# Side-chain swaps in a nanobody against a putative type VI secretion protein

The target is a putative type VI secretion protein from Escherichia coli.

Target sequence: MNIVECYMPVFKLISSVRVFPEEYSDYDSTRKNIINTVEEAVRNSEKMSLSDSELDAAFYAVIVMLDEAILCSELPCRKEWRDNLLQIKYFGHSTGGVEFFYKLDKVIESGSQAGWVFLLCLLLGFQR

Starting nanobody, numbered sequentially along the chain: EVQLVESGGGLVQAGGSLRLSCVASGINISDATMAWYRQPPGNERDWVATIWDDSLYYADSVKGRFTVSRDNAKNTLYLQMNSLEPEDTATYYCWDIRRDIWGQGTLVTVSS

This is the structural model for those sequences.
């Protein structure tokens, strides 16, 4: 199992949200589902022999991707999501895309496996 | 058992300084992304600072006055608070972001 595989349930869930946004109209249940899916992926990633730097980078990429994907989607509860960004929940501030690309550059320089997570998140989250 | 324990809080006059400590046990926080939050009396928790790899991020309200550092030999995160103002009065918490582990908090009271 690699780190991308740990986060695959998150990627599948956000893809489903984008394709079937009306199935995710309730803010509270949708948010709980997404957070639970992320937390399970994080628990699974702890089983890997990766550094905290690598695990944190992958986690950050996924959180930023989720916020961007939801805000750019047809999800009915987007307004509530904008008021309650995952980035703010986990990192205390919204960094936007600038910090994402800064961290991507650092991950690529180190040769980290987290680079694949960043690239997939870029594909899924930053395409408008 | 995994714990984060904050200490170093207390009563200080406006303009004074304090250094808070957050000691981790059961996990190594040397490379972990860590944050400081504070909760003013009767208010919600506010973000103060984040340390992530070699990057440091601060809330605008504390920029230039507060500094985050860590001592890997002691598995400890620090918050150096200078030029304290009464508005800095709060319970201060450290947080391991990815693992979602909070400390119990340490109270800082800044008197005018």
């Amino acid at each position: 199992m690699n780190i991308v595989e740990c986060y695959m349930p998150v990627f599948k869930l956000i893809s489903s949200v984008r394709v079937f946004p009306e199935e995710y109209s309730d803010y509270d249940s949708t948010r709980k589902n997404i957070i639970n899916t992320v937390e399970e992926a994080v628990r699974n990633s702890e089983k890997m022999s990766l550094s905290d730097s690598e695990l944190d980078a992958a986690f950050y990429a996924v959180i930023v991707m989720l916020d961007e994907a939801i805000l750019c989607s047809e999800l009915p509860c987007r307004k509530e999501w904008r008021d309650n960004l995952l980035q703010i929940k986990y990192f205390g501030h919204s960094t936007g895309g600038v910090e994402f690309f800064y961290k991507l550059d650092k991950v690529i320089e180190s040769g980290s496996q987290a680079g694949w997570v960043f690239l997939l998140c870029l594909l899924l989250g930053f395409q408008r | 058992e995994v714990q984060l324990v904050e200490s170093g809080g207390g009563l200080v006059q406006a303009g004074g300084s304090l250094r808070l400590s957050c000691v981790a046990s059961g996990i190594n926080i040397s490379d972990a992304t860590m944050a400081w939050y504070r909760q003013p009396p009767g208010n919600e928790r506010d973000w103060v600072a984040t340390i992530w790899d070699d990057s440091l991020y601060y809330a605008d309200s504390v920029k230039g006055r507060f500094t985050v550092s860590r001592d890997n030999a002691k598995n400890t995160l620090y918050l150096q608070m200078n030029s304290l103002e009464p508005e800095d009065t709060a319970t201060y918490y450290c947080w391991d972001i990815r693992r979602d582990i909070w400390g119990q908090g340490t109270l800082v009271t800044v008197s005018s």

All structures and binding effects described here are computed predictions, and none has been measured.

1. Round one makes the swap R98T in the binder's CDR3. The arginine lies against V42, L55, D56 and F59 on the target's helices and forms salt bridges with target E46, D52 and D56. R98T likely disfavors complex formation, and by a wide margin. The variant has no reliable modelled position on the target. Threonine is short and neutral, so it presumably neither covers the nonpolar patch nor pairs with the acids. The starting sequence remains the working design.

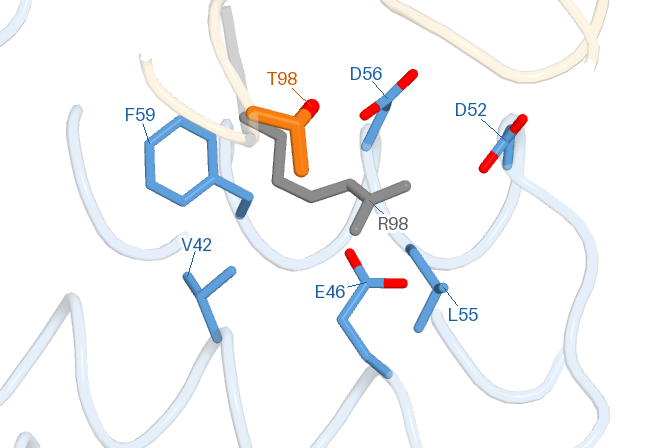
R98T overlaid on the earlier pose near target V42, E46, D52, L55, D56 and F59, with the old side chain gray, the new one orange and target residues blue. Each close-up shows one of several predicted models, with close polar atoms joined by dashes; a bond that most other predictions lack is treated as absent in the text.

2. W52V changes a CDR2 tryptophan that rests against target Y60 and K103. There is reason to expect that this swap makes binding to the target weaker. Valine only grazes target E99 and K103. Binder D31 gains contact with target S53, but binder T33 loses a hydrogen bond to target D56, and binder R98 slips away from target V42. Valine is probably too short to reach Y60, and the swap is dropped.

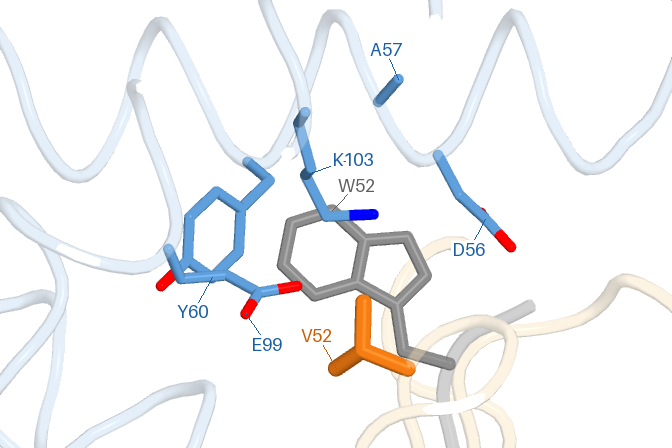
W52V with target D56, A57, Y60, E99 and K103.

3. R98K puts lysine in place of the arginine that bridges target E46, D52 and D56. Against the working design, R98K likely loses heavily on binding. No convincing complex emerges, although the positive charge is preserved. Arginine's flat guanidinium group can hydrogen-bond in several directions at once, which lysine's compact amine probably cannot reproduce here. Arginine stays.

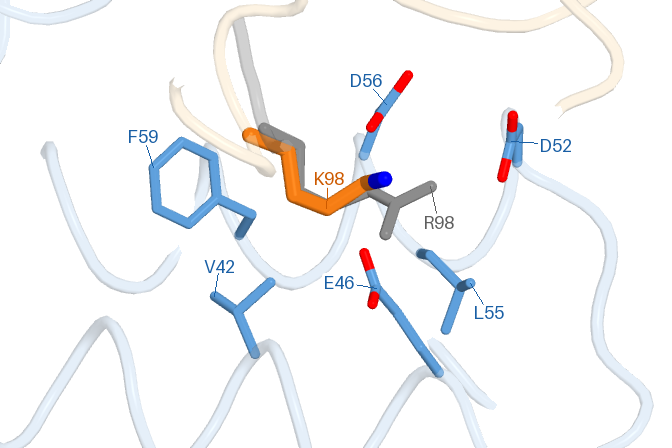
R98K with target V42, E46, D52, L55, D56 and F59.

4. D53E lengthens a CDR2 acid that hydrogen-bonds to target S53 and forms a salt bridge with target K103. With glutamate swapped in, the binder is predicted to bind much like the working design. The bond to S53 persists, while the salt bridge moves to target K106. Trading one lysine for another seems to be an even exchange, and aspartate is kept.

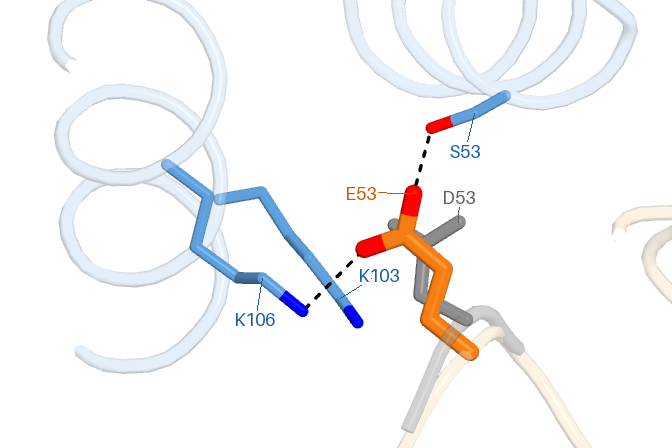
D53E with target S53, K103 and K106.

5. R98E reverses the charge of the binder residue that sits among target E46, D52 and D56. After this swap, the binder is expected to hold the target far more loosely than the working design does. The prediction finds no dependable way to dock it. A carboxylate facing three others would likely turn attraction into repulsion, and the swap is set aside.

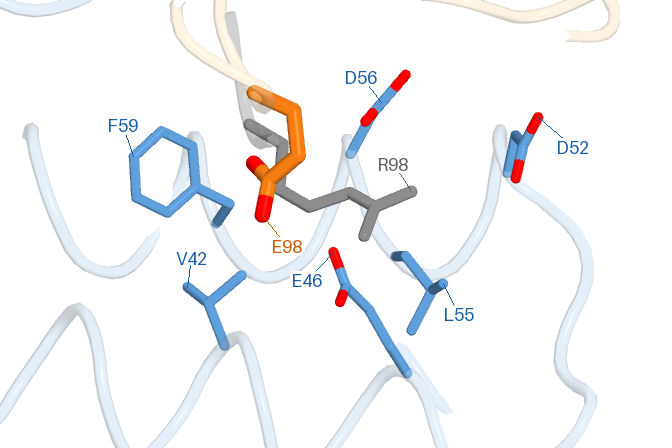
R98E with target V42, E46, D52, L55, D56 and F59.

6. A32V enlarges a CDR1 alanine that only brushes target D52 and D56. Its predicted affinity is improved over the working design. Valine now sits firmly against D52, and its two extra methyl groups plausibly fill space that alanine leaves open. Even a charged target residue offers carbon atoms for a nonpolar side chain to lean on. A32V enters the working design.

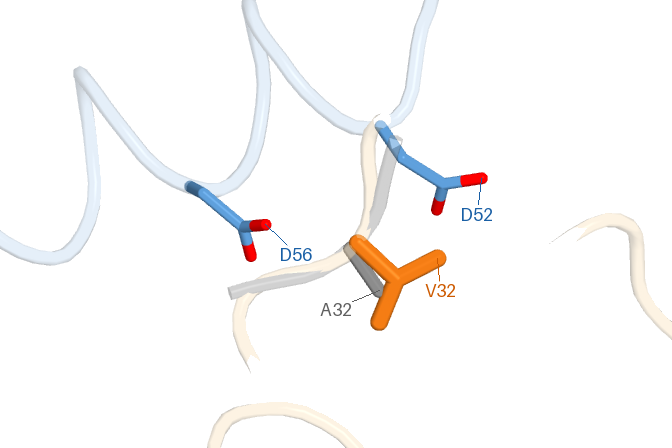
A32V with target D52 and D56.

7. T33V removes the hydroxyl from a CDR1 threonine that touches target D56 and hydrogen-bonds to it through both backbone and side chain. The swap likely leaves complex formation about unaffected. Valine keeps the backbone bond and the packing on D56 and adds target F91. Binder W52 and I97 gain contact with target A57 and F91, respectively, while binder D53 loses its bridge to target K103 and binder R98 a bond to the backbone of target D52. New packing may offset the lost polar contacts. Threonine stays.

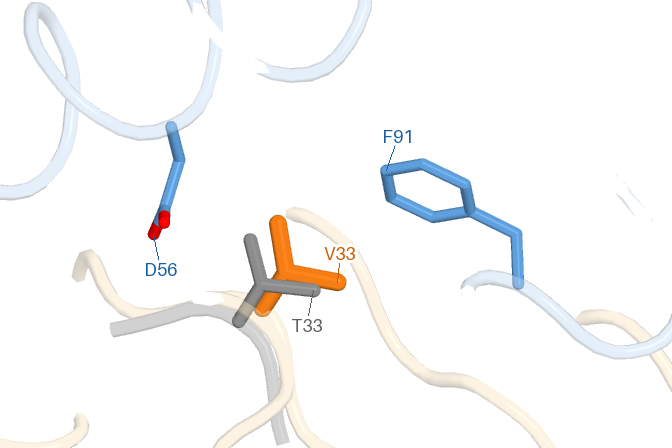
T33V with target D56 and F91.

8. Y57R replaces a CDR2 tyrosine that lies against target H93 and E99 and hydrogen-bonds to the latter. There is reason to expect binding that is neither appreciably stronger nor weaker. Arginine still touches H93 and forms a salt bridge with E99, while binder D53 loses its bridge to target K103. Both side chains offer a flat surface and a hydrogen-bond donor, which may make them interchangeable here. Tyrosine is retained.

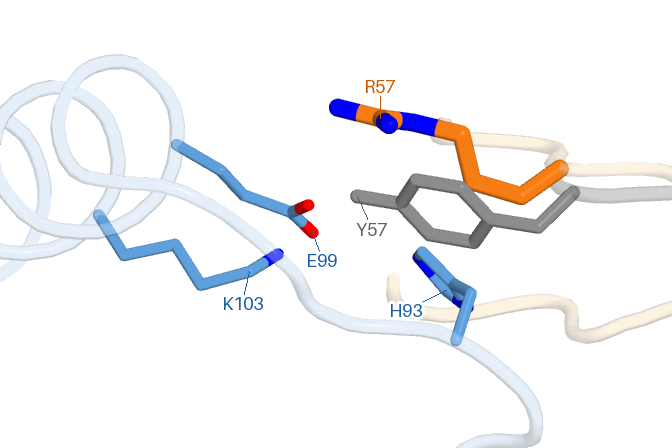
Y57R with target H93, E99 and K103.

9. W52M exchanges the CDR2 tryptophan beside target Y60 and K103 for methionine. Against the working design, it likely wins on binding. Methionine nestles against target Y60, F91 and E99. Binder T33 now reaches target F91, binder Y57 reaches target T95, and binder S55 hydrogen-bonds to target E99, though binder R98 loses a bond to the backbone of target D52. Methionine has the reach that valine lacks and more flexibility than tryptophan, which probably lets its neighbours settle closer. The working design now carries A32V and W52M.

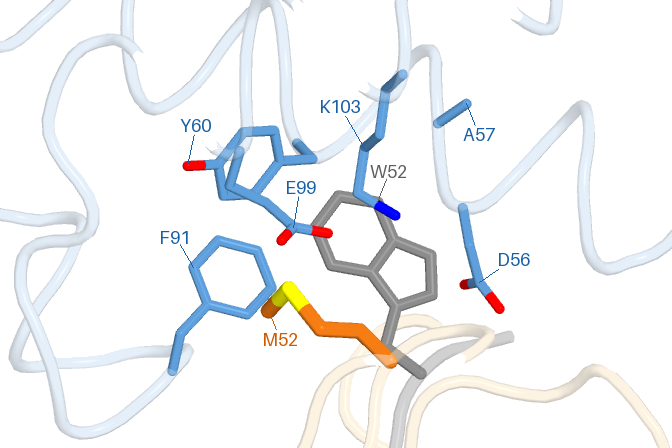
W52M with target D56, A57, Y60, F91, E99 and K103.

10. V32S puts a small polar residue in place of the CDR1 valine that leans on target D52. Swap in serine and the design is predicted to end up a weaker binder. Like the original alanine, serine makes only glancing contact with target D52 and D56, and binder D54 also loses a hydrogen bond to target Y102. The three residues tried here suggest that modest nonpolar bulk is what helps. Valine stays.

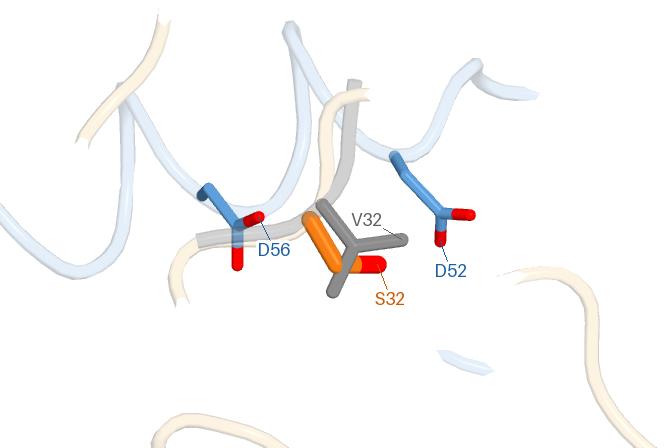
V32S with target D52 and D56.

11. R99T changes the second CDR3 arginine, which in the working design forms salt bridges with target E46 and D52. After the swap, the binder is expected to grip the target much more loosely. The modelled complex is too uncertain to read contacts from. Threonine lacks both length and charge, and the result suggests that neighbouring R98 cannot satisfy this acidic patch alone. The swap is discarded.

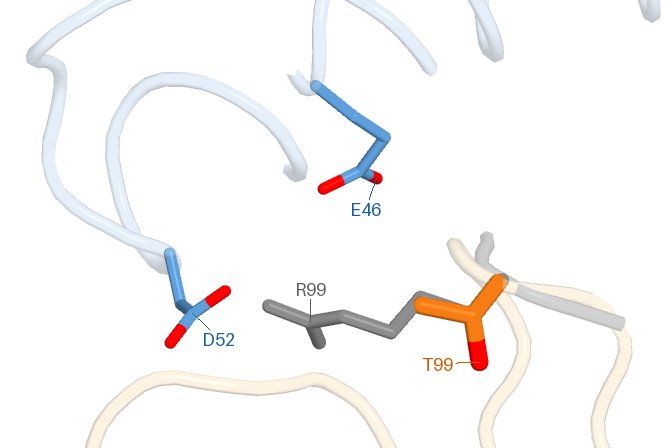
R99T overlaid on the earlier pose near target E46 and D52.

12. I97M replaces a CDR3 isoleucine that packs against target Y90 and F91. Predicted affinity is greatly diminished relative to the working design. Methionine keeps both partners and adds target D56 and F59, while binder D31 gains contacts with target D52 and S53. However, binder T33 parts from target F91, binder M52 parts from target E99, and binder Y37 loses its bond to the backbone of target K89. The longer chain may shift the interface, but these contacts do not fully explain so large a drop. Isoleucine is kept.

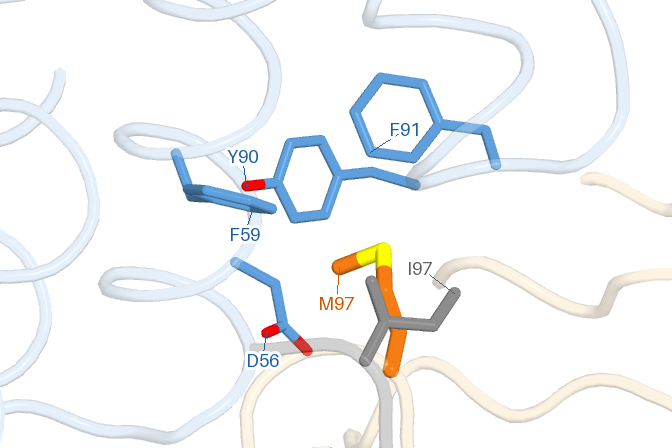
I97M with target D56, F59, Y90 and F91.

13. D31G strips the side chain from a CDR1 aspartate that rests on target S53. The swap likely has little effect on complex formation. Glycine barely meets target D52, S53 and D56, so the aspartate's contact appears to contribute little. The working design is unchanged.

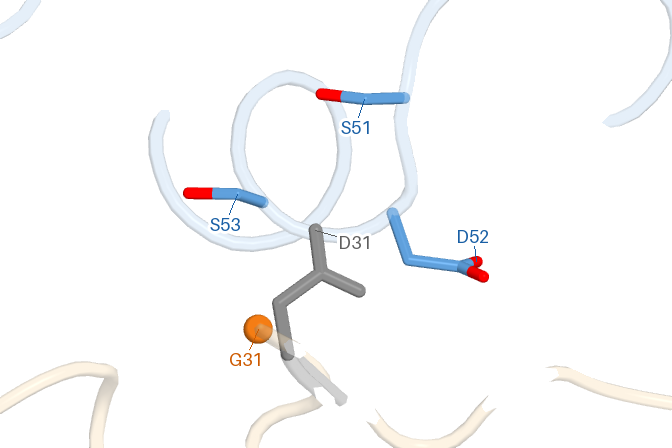
D31G with target S51, D52 and S53.

14. R98Q substitutes glutamine for the arginine that spans target V42, L55 and F59 and the three adjacent acids. There is reason to expect that it makes binding far weaker. The variant settles into no trustworthy arrangement with the target. Glutamine can donate hydrogen bonds, but a shorter, uncharged donor is apparently no substitute for guanidinium. Arginine remains.

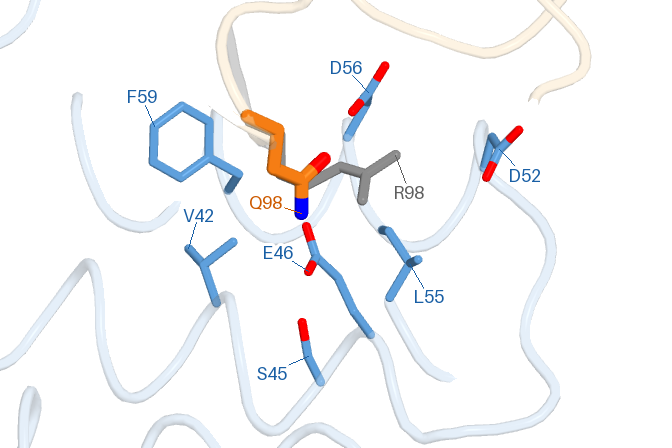
R98Q with target V42, S45, E46, D52, L55, D56 and F59.

15. R99H puts histidine at the CDR3 position that pairs with target E46 and D52. Against the working design, it likely loses by a large margin. A hydrogen bond to E46 replaces the two salt bridges. Binder D31 gains a backbone bond with target S53, but binder T33 loses its packing on target D56, and binder D53 and D54 lose their links to target K106 and Y102, respectively. Histidine is shorter and mostly neutral, so it probably shares threonine's shortcomings. The swap is not adopted.

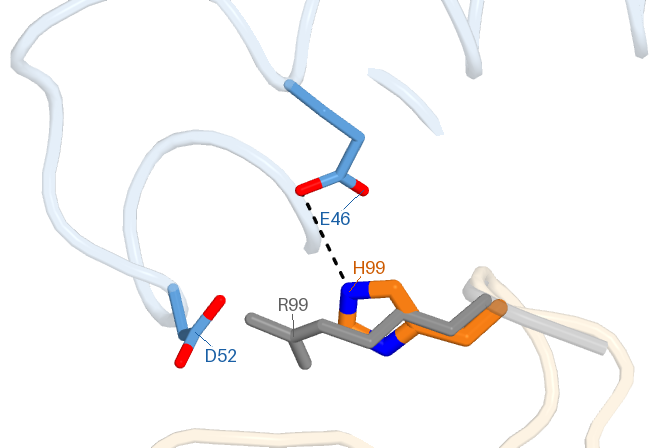
R99H with target E46 and D52.

16. R98D places aspartate where the binder's arginine engages target E46, D52 and D56. With it swapped in, the design is expected to be a much weaker binder, and no credible bound structure is found. Aspartate brings the same unsuitable charge as glutamate, with presumably even less reach toward the nonpolar patch. The working design keeps R98.

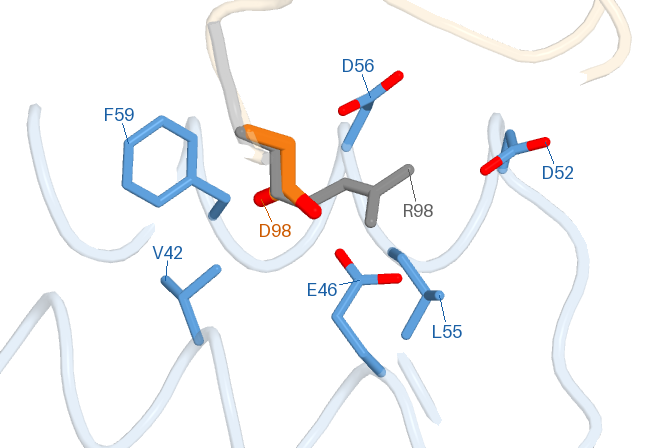
R98D overlaid on the earlier pose near target V42, E46, D52, L55, D56 and F59.

17. D31Q gives a longer, neutral side chain to the CDR1 position touching target S53. After the swap, the binder is predicted to hold on about as tightly as the working design does. Q31 makes a backbone-to-backbone hydrogen bond with S53, while binder D53 loses its bridge to target K106. Since aspartate, glycine and glutamine fare alike, the side chain here seems to matter little. Aspartate stays.

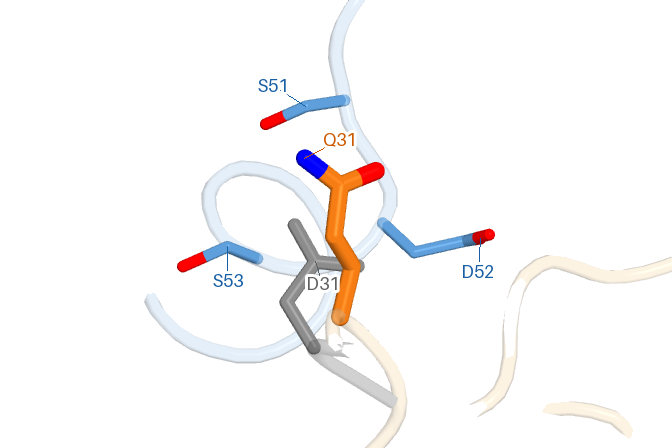
D31Q with target S51, D52 and S53.

18. D53G removes the CDR2 carboxylate that hydrogen-bonds to target S53 and now bridges both target K103 and K106. Predicted affinity is roughly retained. Glycine makes no lasting contact, but binder R98 regains its bond to the backbone of target D52, and binder D100 no longer sits near the like charge of target E39. These changes may compensate, or the bridges may be worth little, as is common for salt bridges exposed to water. The swap is not carried forward.

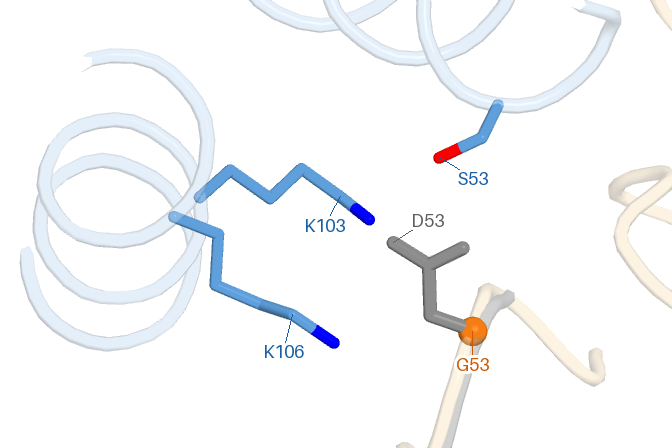
D53G with target S53, K103 and K106.

19. R98L puts a purely nonpolar side chain in place of the arginine that both packs on target V42, L55 and F59 and pairs with target E46, D52 and D56. The swap likely disfavors complex formation strongly. Leucine keeps the nonpolar partners but makes none of the salt bridges. Binder N28 and D31 pick up contacts with target D52, while binder T33 loses packing on target D56 and F91, and binder Y57 on target T95. Covering the nonpolar patch is apparently not enough without the guanidinium, and arginine stays.

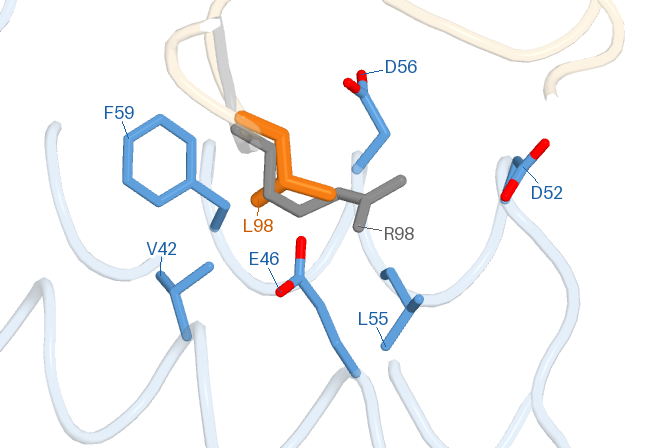
R98L with target V42, E46, D52, L55, D56 and F59.

The best design overall is the starting nanobody with A32V and W52M. It is predicted to bind far better than the start, and its interface is modelled with confidence.

Final sequence: EVQLVESGGGLVQAGGSLRLSCVASGINISDVTMAWYRQPPGNERDWVATIMDDSLYYADSVKGRFTVSRDNAKNTLYLQMNSLEPEDTATYYCWDIRRDIWGQGTLVTVSS

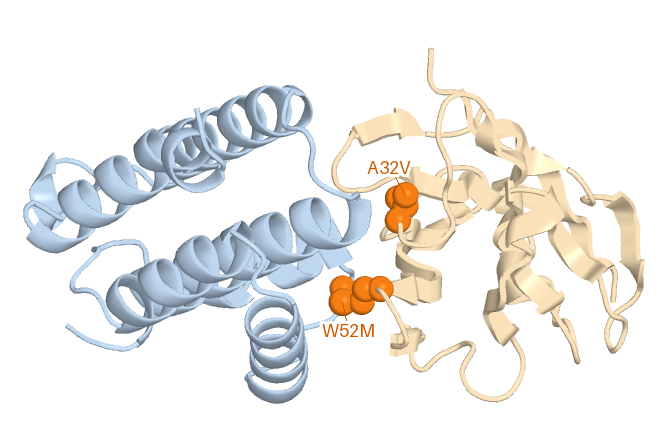
The whole final complex, with the target pale blue, the binder pale orange and the side chains that differ from the start shown as orange spheres.

Above all, the predictions favor two CDR3 arginines facing the target's acidic patch. Binder R98 pairs with target E46, D52 and D56 while lying across V42, L55 and F59, and binder R99 reinforces the pairing with E46 and D52. Every replacement tried at either position brings a large predicted loss, including lysine at 98.

Around this anchor, the predictions favor nonpolar side chains of the right shape: valine at binder position 32 against target D52, isoleucine at 97 against target Y90 and F91, and a long, flexible methionine at 52 against target Y60, F91 and E99. Binder Y37, W47, T50 and W95 also engage the target's stretch from K89 to H93, but no swap tests their importance.

Other binder positions allow some choice. Position 33 accepts threonine or valine, both keeping a backbone bond to target D56, and position 57 accepts tyrosine or arginine opposite target H93 and E99. Positions 31 and 53 tolerate even glycine. The changes to avoid, on these predictions, are giving up either arginine, shrinking position 32, shortening position 52 to valine, and putting methionine at 97, where it touches more of the target yet fares much worse.